Substitutions in a nanobody against a Xanthomonadales DUF3224 protein

The surface covered by the binder was mostly a face of strands, with a few loop residues at its edges. Leucines, methionines and isoleucines made much of it nonpolar, with polar and charged side chains set among them. The target was a DUF3224 domain-containing protein from Xanthomonadales, and the binder was a 119-residue nanobody. Every structure and binding outcome here came from computational prediction, and none was measured.

Target sequence, possibly a single domain of the protein: MFMSTHAKGQFDVKLTPQAAEDGVGHPSIGRLGLFKQFHGDIEGVAHGQMLGVRTAVEGSAGYVAIDHVEASVHGRRGTFVLQHSGTMRQGQMSLVVTVVPDSGTDELTGLRGRLDIQIVDGKHYYDFAYELPSA

Starting nanobody: EVQLVESGGGLVQPGGSLRLSCAASGFTISKYSMSWVRQAPGKGLEWVSYIDGGNGDTNYADSVKGRFTISRDNSKNTLYLQMNSLRAEDTASYYCARLVLDDLMADVWGQGTLVTVSS

Here is the predicted structure of the unmutated complex.
Amino acid sequence: MFMSTHAKGQFDVKLTPQAAEDGVGHPSIGRLGLFKQFHGDIEGVAHGQMLGVRTAVEGSAGYVAIDHVEASVHGRRGTFVLQHSGTMRQGQMSLVVTVVPDSGTDELTGLRGRLDIQIVDGKHYYDFAYELPSA
Amino acid sequence: EVQLVESGGGLVQPGGSLRLSCAASGFTISKYSMSWVRQAPGKGLEWVSYIDGGNGDTNYADSVKGRFTISRDNSKNTLYLQMNSLRAEDTASYYCARLVLDDLMADVWGQGTLVTVSS
Repeated sequence: MFMSTHAKGQFDVKLTPQAAEDGVGHPSIGRLGLFKQFHGDIEGVAHGQMLGVRTAVEGSAGYVAIDHVEASVHGRRGTFVLQHSGTMRQGQMSLVVTVVPDSGTDELTGLRGRLDIQIVDGKHYYDFAYELPSA
Repeated sequence: EVQLVESGGGLVQPGGSLRLSCAASGFTISKYSMSWVRQAPGKGLEWVSYIDGGNGDTNYADSVKGRFTISRDNSKNTLYLQMNSLRAEDTASYYCARLVLDDLMADVWGQGTLVTVSS
């Protein structure tokens, strides 16, 4: 069991569909540009990209994404990177969003964490459970 | 039971228009982000447009910007795609999808409706 501090709030998401470049990747792989605006205990923006596939089996899919975040977390400023691993297996969903190791900068140096997302009435809420090295 | 049913596809000449409908049942459409996705024959899936469940913001693939409009009518629990100035490359099966989690996963899809743009 590790000690975690929780940063909570909402974020807005903007998705931009992207076409694959000729000769790059595979036609079955979808691509999205990602933009997030964080509000609450995290304040700032993220820019990222997503790759995803849907399989022939109804309700089965997977995606990965990387978000570069420029923000404050409980008033500590810096940047960090989040990585997503999302799967759906015949309707059963699993999402893991974690801080890329050693991606924190400035006051967020050494940041570790996991971000949970909940959607209520179309609005995105986050709970970011994180650790910083003692200051 | 949660379902999405597309309709409104058909054969249309280049330069023409169609309006696709996506009737939702078993859930309230305004509580989710929604998207249109298409698949041309022999090709992969292409996200076409998206409407945010919280604030209603929309976005489009560059290939359809200015020609297609996504909208919803919450009183009818229905999503729409107005397609204008249709081109041969718009020929595809069109699917509506309900988005979940961080809007990067679709958990419910319709069966699709075929749009053919041909002389």

Residues were numbered sequentially along each chain, without an antibody numbering scheme. In the starting model, the binder's CDR3 lay across the strands, CDR2 met target Val13 to Thr16, and CDR1 reached the target loop holding Asp121 and Gly122. Each variant was built from and compared with the parent sequence, meaning the best design up to that point.

Variant 1 was Leu104Ser + Ala106Ile, both in CDR3. Leu104 had rested against target Leu15, Leu34, Met50 and Tyr63, while Ala106 only grazed target Met88. Predicted binding improved, and the pair entered the parent sequence. Ser104 kept contact with target Leu34 and Met50, and the Ile106 backbone hydrogen-bonded to target Tyr63. Binder Asp102 gave up its contacts with target Tyr63 and Ile117 and settled against Phe11 and Lys36. The loop may have seated better, but neither substitution could be credited alone.

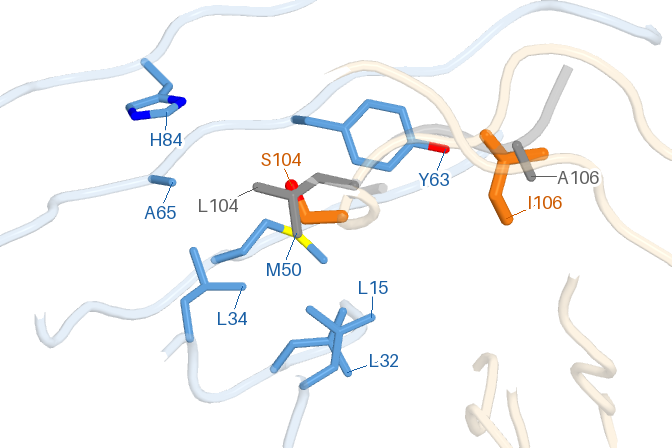
Leu104Ser + Ala106Ile near target Leu34, Met50 and Tyr63, with old side chains gray, new ones orange and target residues blue. Dashes in these pictures mark polar contacts in a single prediction; the text counts only contacts that most of the models share.

Variant 2 was Asp102Leu + Met105Trp, again in CDR3. Asp102 had touched target Phe11 and formed a salt bridge with Lys36, though close to the like charge of Asp67. Met105 had lain on target Tyr63, Gly86 and Met93. The predicted effect was strongly unfavorable for binding, and no reliable complex emerged. Lost charge, added bulk or both could have been responsible.

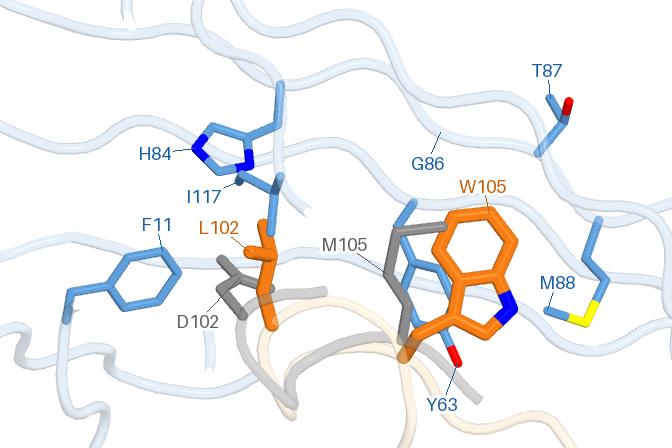
Asp102Leu + Met105Trp near target Phe11, Tyr63, Gly86 and Met88.

Variant 3 was Asp102Leu alone, at the partner of target Lys36. Carrying it, the binder was predicted to bind far worse than the parent sequence and could not be placed with confidence. This substitution was thus enough for a loss like that of variant 2, leaving Trp105 unjudged. Leucine probably left the target lysine without a countercharge.

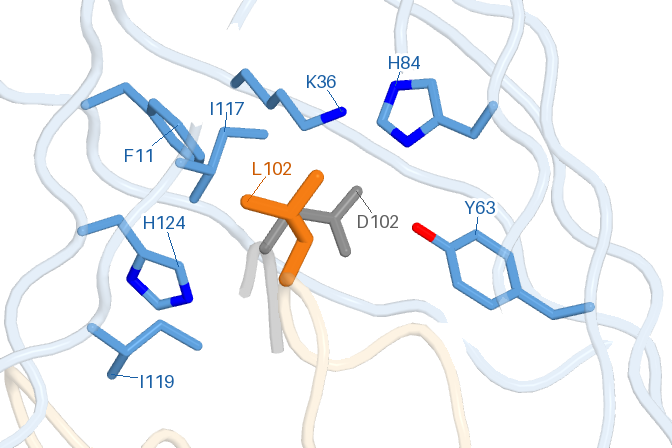
Asp102Leu near target Phe11, Lys36 and His84.

Variant 4, Asp102Glu, lengthened the same acid beside target Phe11 and Lys36 by one methylene. Its modelled association with the target was strongly disfavored relative to the parent sequence, with no dependable pose. Charge alone was evidently insufficient. A longer side chain may have overshot the lysine or come too near target Asp67.

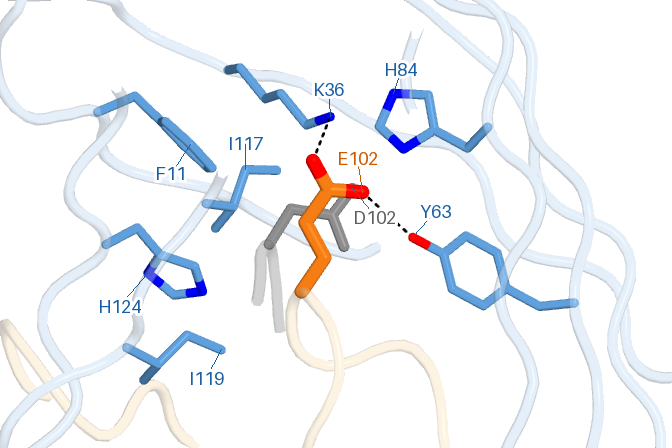
Asp102Glu near target Phe11, Lys36 and Tyr63.

Variant 5 was Asp103Gly in CDR3. Asp103 had touched target Val13, Leu15 and His124 and hydrogen-bonded to the histidine. Predicted binding worsened sharply, and the binder's position became uncertain. Glycine offered no side chain for those contacts and may also have loosened the loop.

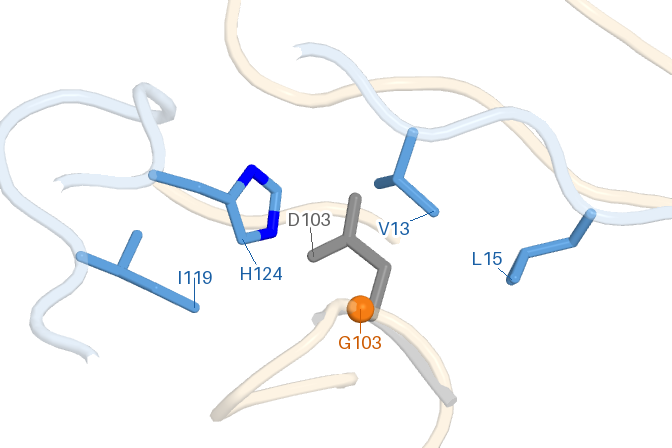
Asp103Gly near target Val13, Leu15 and His124.

Variant 6 was Ser104Phe, where the serine had sat against target Leu34 and Met50. The computed effect on binding was very unfavorable, and no credible arrangement was found. Although the neighbors were nonpolar and leucine had fitted in the starting design, a rigid ring was probably too bulky.

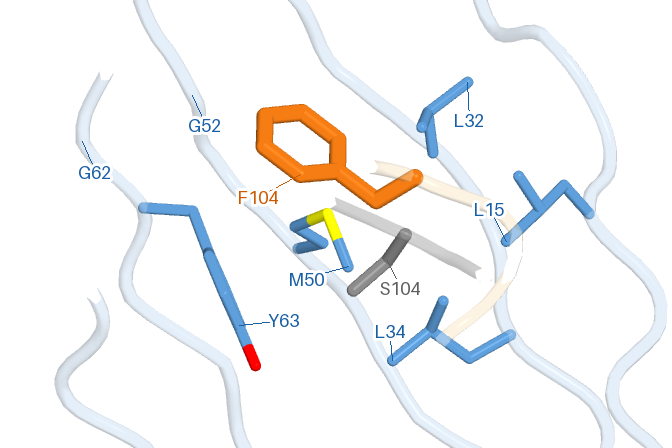
Ser104Phe near target Leu32, Leu34, Met50 and Tyr63.

Variant 7 was Tyr32Ser + Asn59Asp. Tyr32 in CDR1 had only brushed target Gly122, and Asn59 in CDR2 had hydrogen-bonded to the backbone of target Leu15. With this pair, the binder was expected to bind much worse than the parent sequence, and its placement was unresolved. Aspartate lacks asparagine's side-chain hydrogen-bond donor, and the tyrosine may have supported the binder's own loops, but the effects could not be separated.

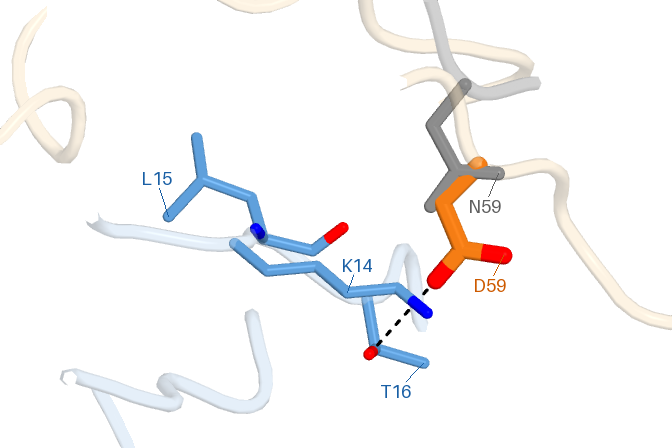
The Asn59Asp substitution near target Lys14, Leu15 and Thr16.

Variant 8 was Gly53Leu in CDR2, where the glycine had made only glancing contact with target Asp121 and Gly122. The predicted association was favored over that of the parent sequence, and Leu53 was carried forward. It nestled against target Ile119, Gly122 and His124, while binder Asp102 regained target Ile117 and binder Asn59 regained its bond to target Thr16. Binder Lys31 and Gly54 lost their backbone hydrogen bonds to target Gly122. Filling the space beside the isoleucine apparently outweighed that cost.

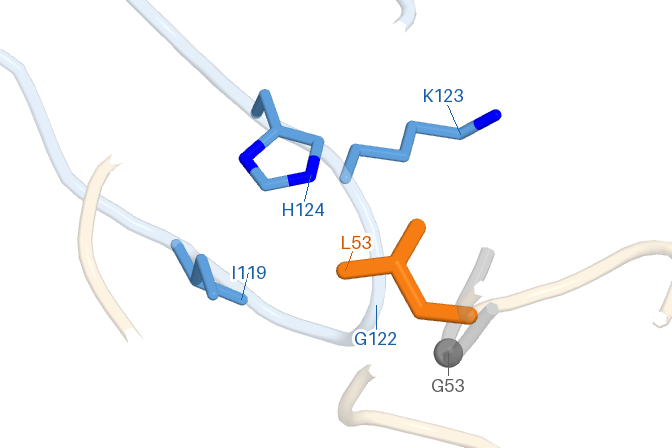
Gly53Leu near target Ile119, Gly122 and His124.

Variant 9 was Asn59Asp + Leu101Val. Asn59 had hydrogen-bonded to target Thr16 and the Leu15 backbone and touched Pro17. Leu101 in CDR3 had covered target Met93, Leu95 and Ile117, with its backbone bonded to His124. Modelled binding worsened greatly, leaving no trustworthy pose. Valine may have been too short for that nonpolar patch. Asn59Asp, shared with variant 7, was also suspect but was never tested alone.

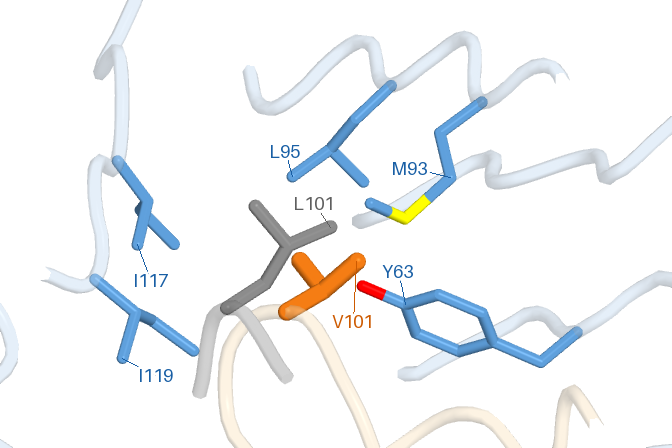
The Leu101Val substitution near target Met93, Leu95 and Ile117.

Variant 10 was Lys31Tyr in CDR1. The lysine had lain against target Asp121 and Gly122, forming a salt bridge with the aspartate. The substitution was predicted to be highly unfavorable for binding, and the complex could not be modelled reliably. A neutral ring could not replace the charge pair, which likely helped secure this edge of the interface.

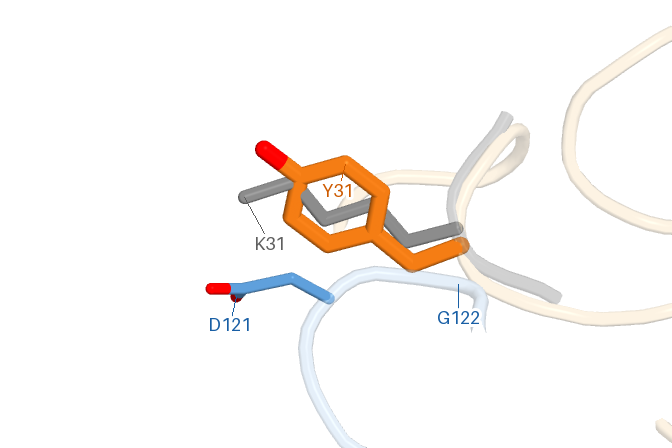
Lys31Tyr near target Asp121 and Gly122.

Variant 11 was Leu101Tyr, at the leucine covering target Met93, Leu95 and Ile117. Carrying it, the binder was predicted to bind better than the parent sequence, and Tyr101 was retained. The tyrosine touched the same residues, although the backbone bond to target His124 disappeared, as did hydrogen bonds from binder Asn59 to target Thr16 and binder Asp102 to target His84. The contacts did not explain the gain, though a broad ring may have covered the patch more fully.

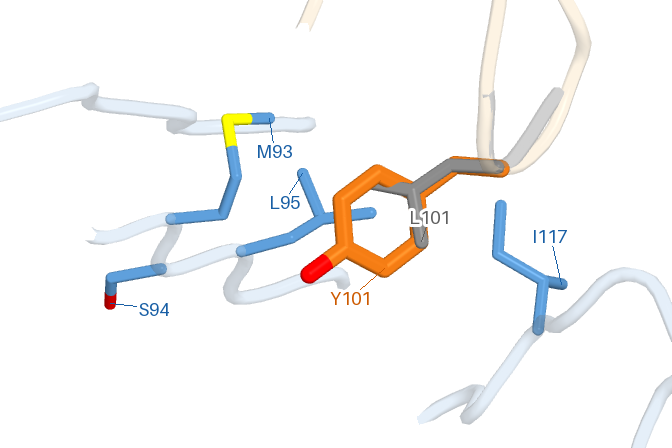
Leu101Tyr near target Met93, Ser94, Leu95 and Ile117.

Variant 12 was Ser104Arg, at the serine beside target Leu34 and Met50. Its computed association was heavily disfavored relative to the parent sequence, and no convincing complex formed. As with phenylalanine, crowding was a likely cause, here compounded by a charge among nonpolar side chains.

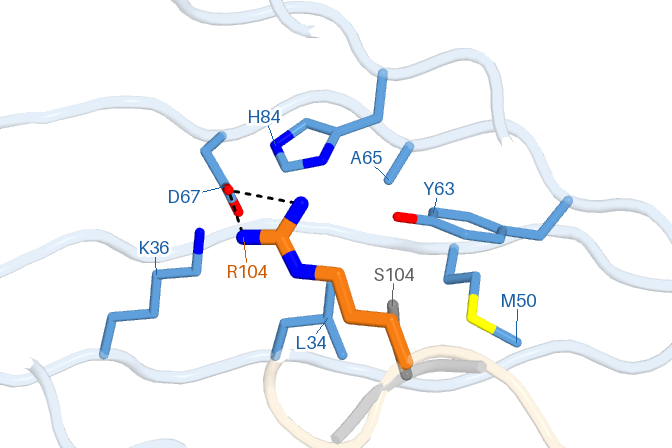
Ser104Arg near target Leu34, Lys36, Met50 and Asp67.

Variant 13 was Tyr50Asp + Leu53Val, both in CDR2. Tyr50 had leaned on target Leu15 and hydrogen-bonded to the Val13 backbone, while Leu53 had met target Ile119, Gly122 and His124. Predicted binding fell steeply, with no well-defined pose. Both substitutions removed nonpolar surface and one placed a charge beside a leucine, so either could have caused the loss.

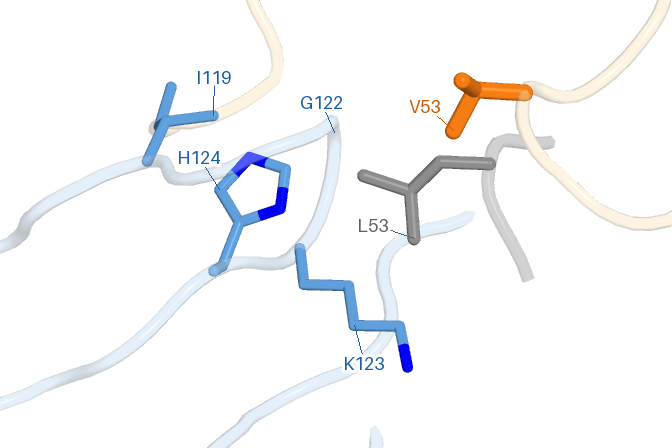
The Leu53Val substitution near target Ile119, Gly122 and His124.

Variant 14 was Ser33Ile + Ser104Gly. Ser33 in CDR1 had scarcely reached target His124, and Ser104 had touched target Leu34 and Met50. The modelled effect was strongly unfavorable for binding. Ile33 met target Leu15, whereas Gly104 only skimmed target Leu15 and Leu32. Binder Asp103 gained bonds to target Lys36 and Tyr63, but binder Leu53 left target Ile119 and binder Tyr50 lost its bond to target Val13. The interface seemed to have shifted to a poorer fit, through either or both substitutions.

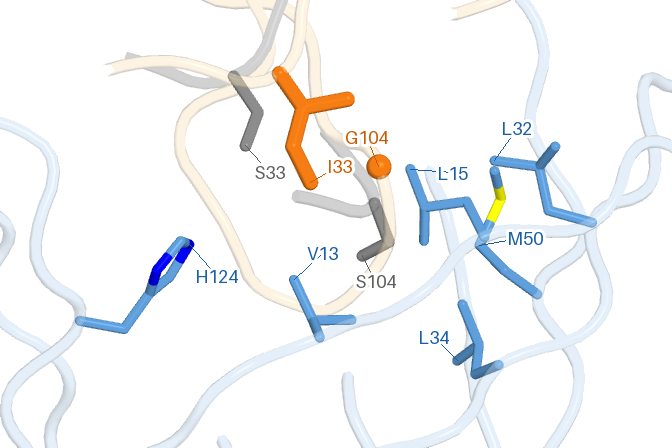
Ser33Ile + Ser104Gly near target Leu15, Leu32, Leu34 and Met50.

Variant 15 was Leu53Trp, at the leucine lodged against target Ile119, Gly122 and His124. With it, the binder was predicted to bind far worse than the parent sequence. Trp53 hydrogen-bonded to the target Gly122 backbone and lay along Gly122 and Lys123, away from Ile119. Binder Asp102 lost target Ile117, and the hydrogen bond of binder Tyr50 moved from target Val13 to Leu15. The indole was probably too large for the space leucine had filled.

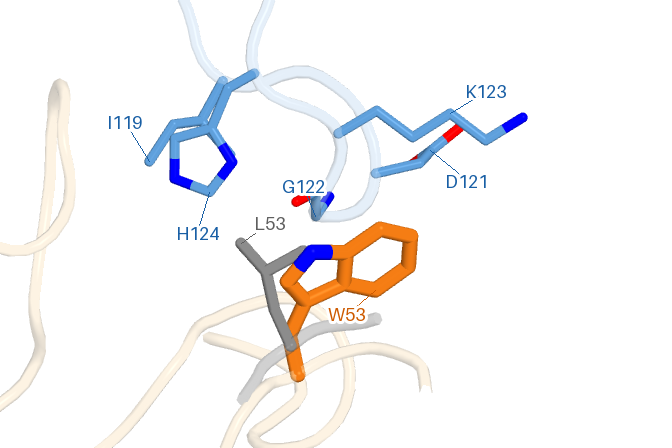
Leu53Trp near target Ile119, Gly122, Lys123 and His124.

Variant 16 was Asp103Glu. In this parent sequence, Asp103 had touched target Leu15 and hydrogen-bonded to target His124. The predicted association was strongly disfavored. Yet Glu103 kept both interactions and added contact with target Val13 and His124, so the contacts left the loss unexplained. The extra length may have strained the loop.

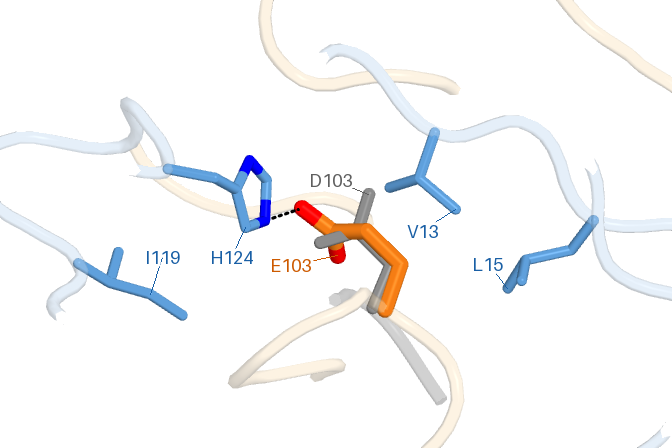
Asp103Glu near target Val13, Leu15 and His124.

Variant 17 was Asp103Phe, replacing the same partner of target Leu15 and His124 with a ring. Computed binding worsened drastically, and no pose could be trusted. Taken with glycine and glutamate, this suggested that the site needed both the polarity and the short reach of aspartate.

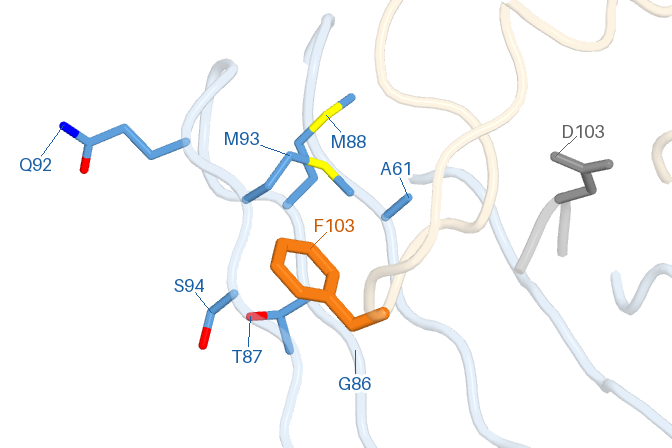
Asp103Phe, laid onto the earlier design's pose, with target Gly86, Thr87, Met88 and Met93.

Variant 18 was Tyr50Phe, removing the hydroxyl from the tyrosine that touched target Leu15 and bonded to the Val13 backbone. The predicted effect was about neutral for binding, and the parent sequence stayed unchanged. Phe50 lost the hydrogen bond but kept target Leu15 and reached Pro17, while binder Asp103 added contact with target Val13 and His124. The hydroxyl appeared dispensable, perhaps because extra packing compensated.

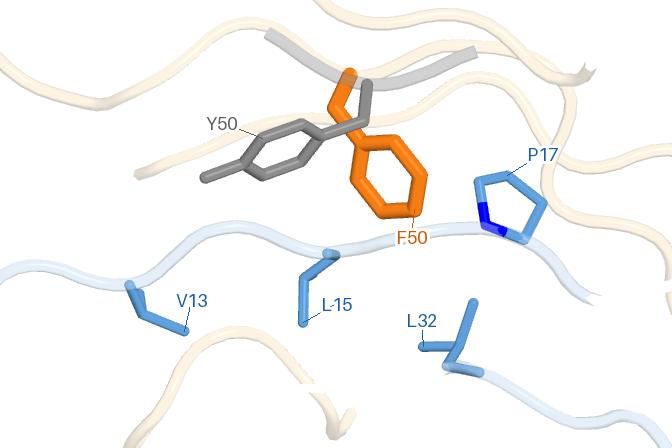
Tyr50Phe near target Val13, Leu15, Pro17 and Leu32.

The best design overall was variant 11, carrying Gly53Leu + Leu101Tyr + Leu104Ser + Ala106Ile. It was predicted to bind far better than the starting nanobody, and its interface was modelled with confidence.

Final nanobody: EVQLVESGGGLVQPGGSLRLSCAASGFTISKYSMSWVRQAPGKGLEWVSYIDLGNGDTNYADSVKGRFTISRDNSKNTLYLQMNSLRAEDTASYYCARLVYDDSMIDVWGQGTLVTVSS

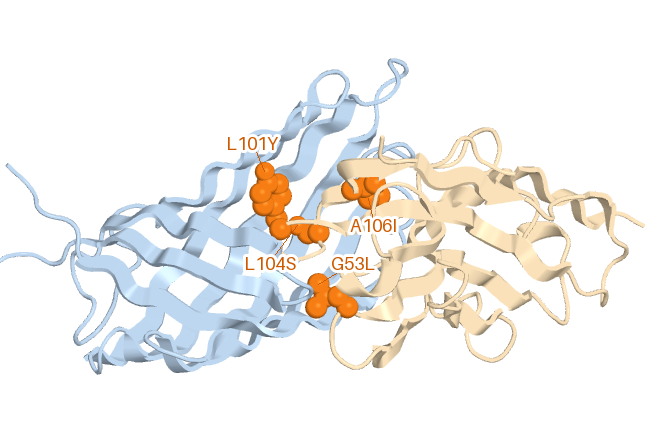
The whole final complex, with the target pale blue, the binder pale orange and side chains that differ from the start as orange spheres.

The predictions favored a binder with closely fitted polar residues at a few points: Asp102 against target Lys36, Asp103 against target His124 and Lys31 against target Asp121. Even glutamate was a poor replacement for either aspartate. Around these, they favored a medium-sized nonpolar side chain at binder position 53 beside target Ile119, tyrosine at 101 over target Met93, Leu95 and Ile117, and an aromatic ring at 50 on target Leu15, with or without a hydroxyl. Serine at 104 beside target Leu34 and Met50 was favored together with isoleucine at 106. Binder Trp47, Met105 and Trp109 also lay on the target but were never varied alone.

The predictions argued against removing or lengthening either aspartate, replacing Lys31 with tyrosine, and putting tryptophan at 53 or phenylalanine or arginine at 104. Aspartate at 50 or 59, valine at 53 or 101, isoleucine at 33 and glycine at 104 appeared only in unfavorable pairs and remained suspect without individual proof. Throughout, a side chain's fit to its site seemed to matter more than the number of contacts it added.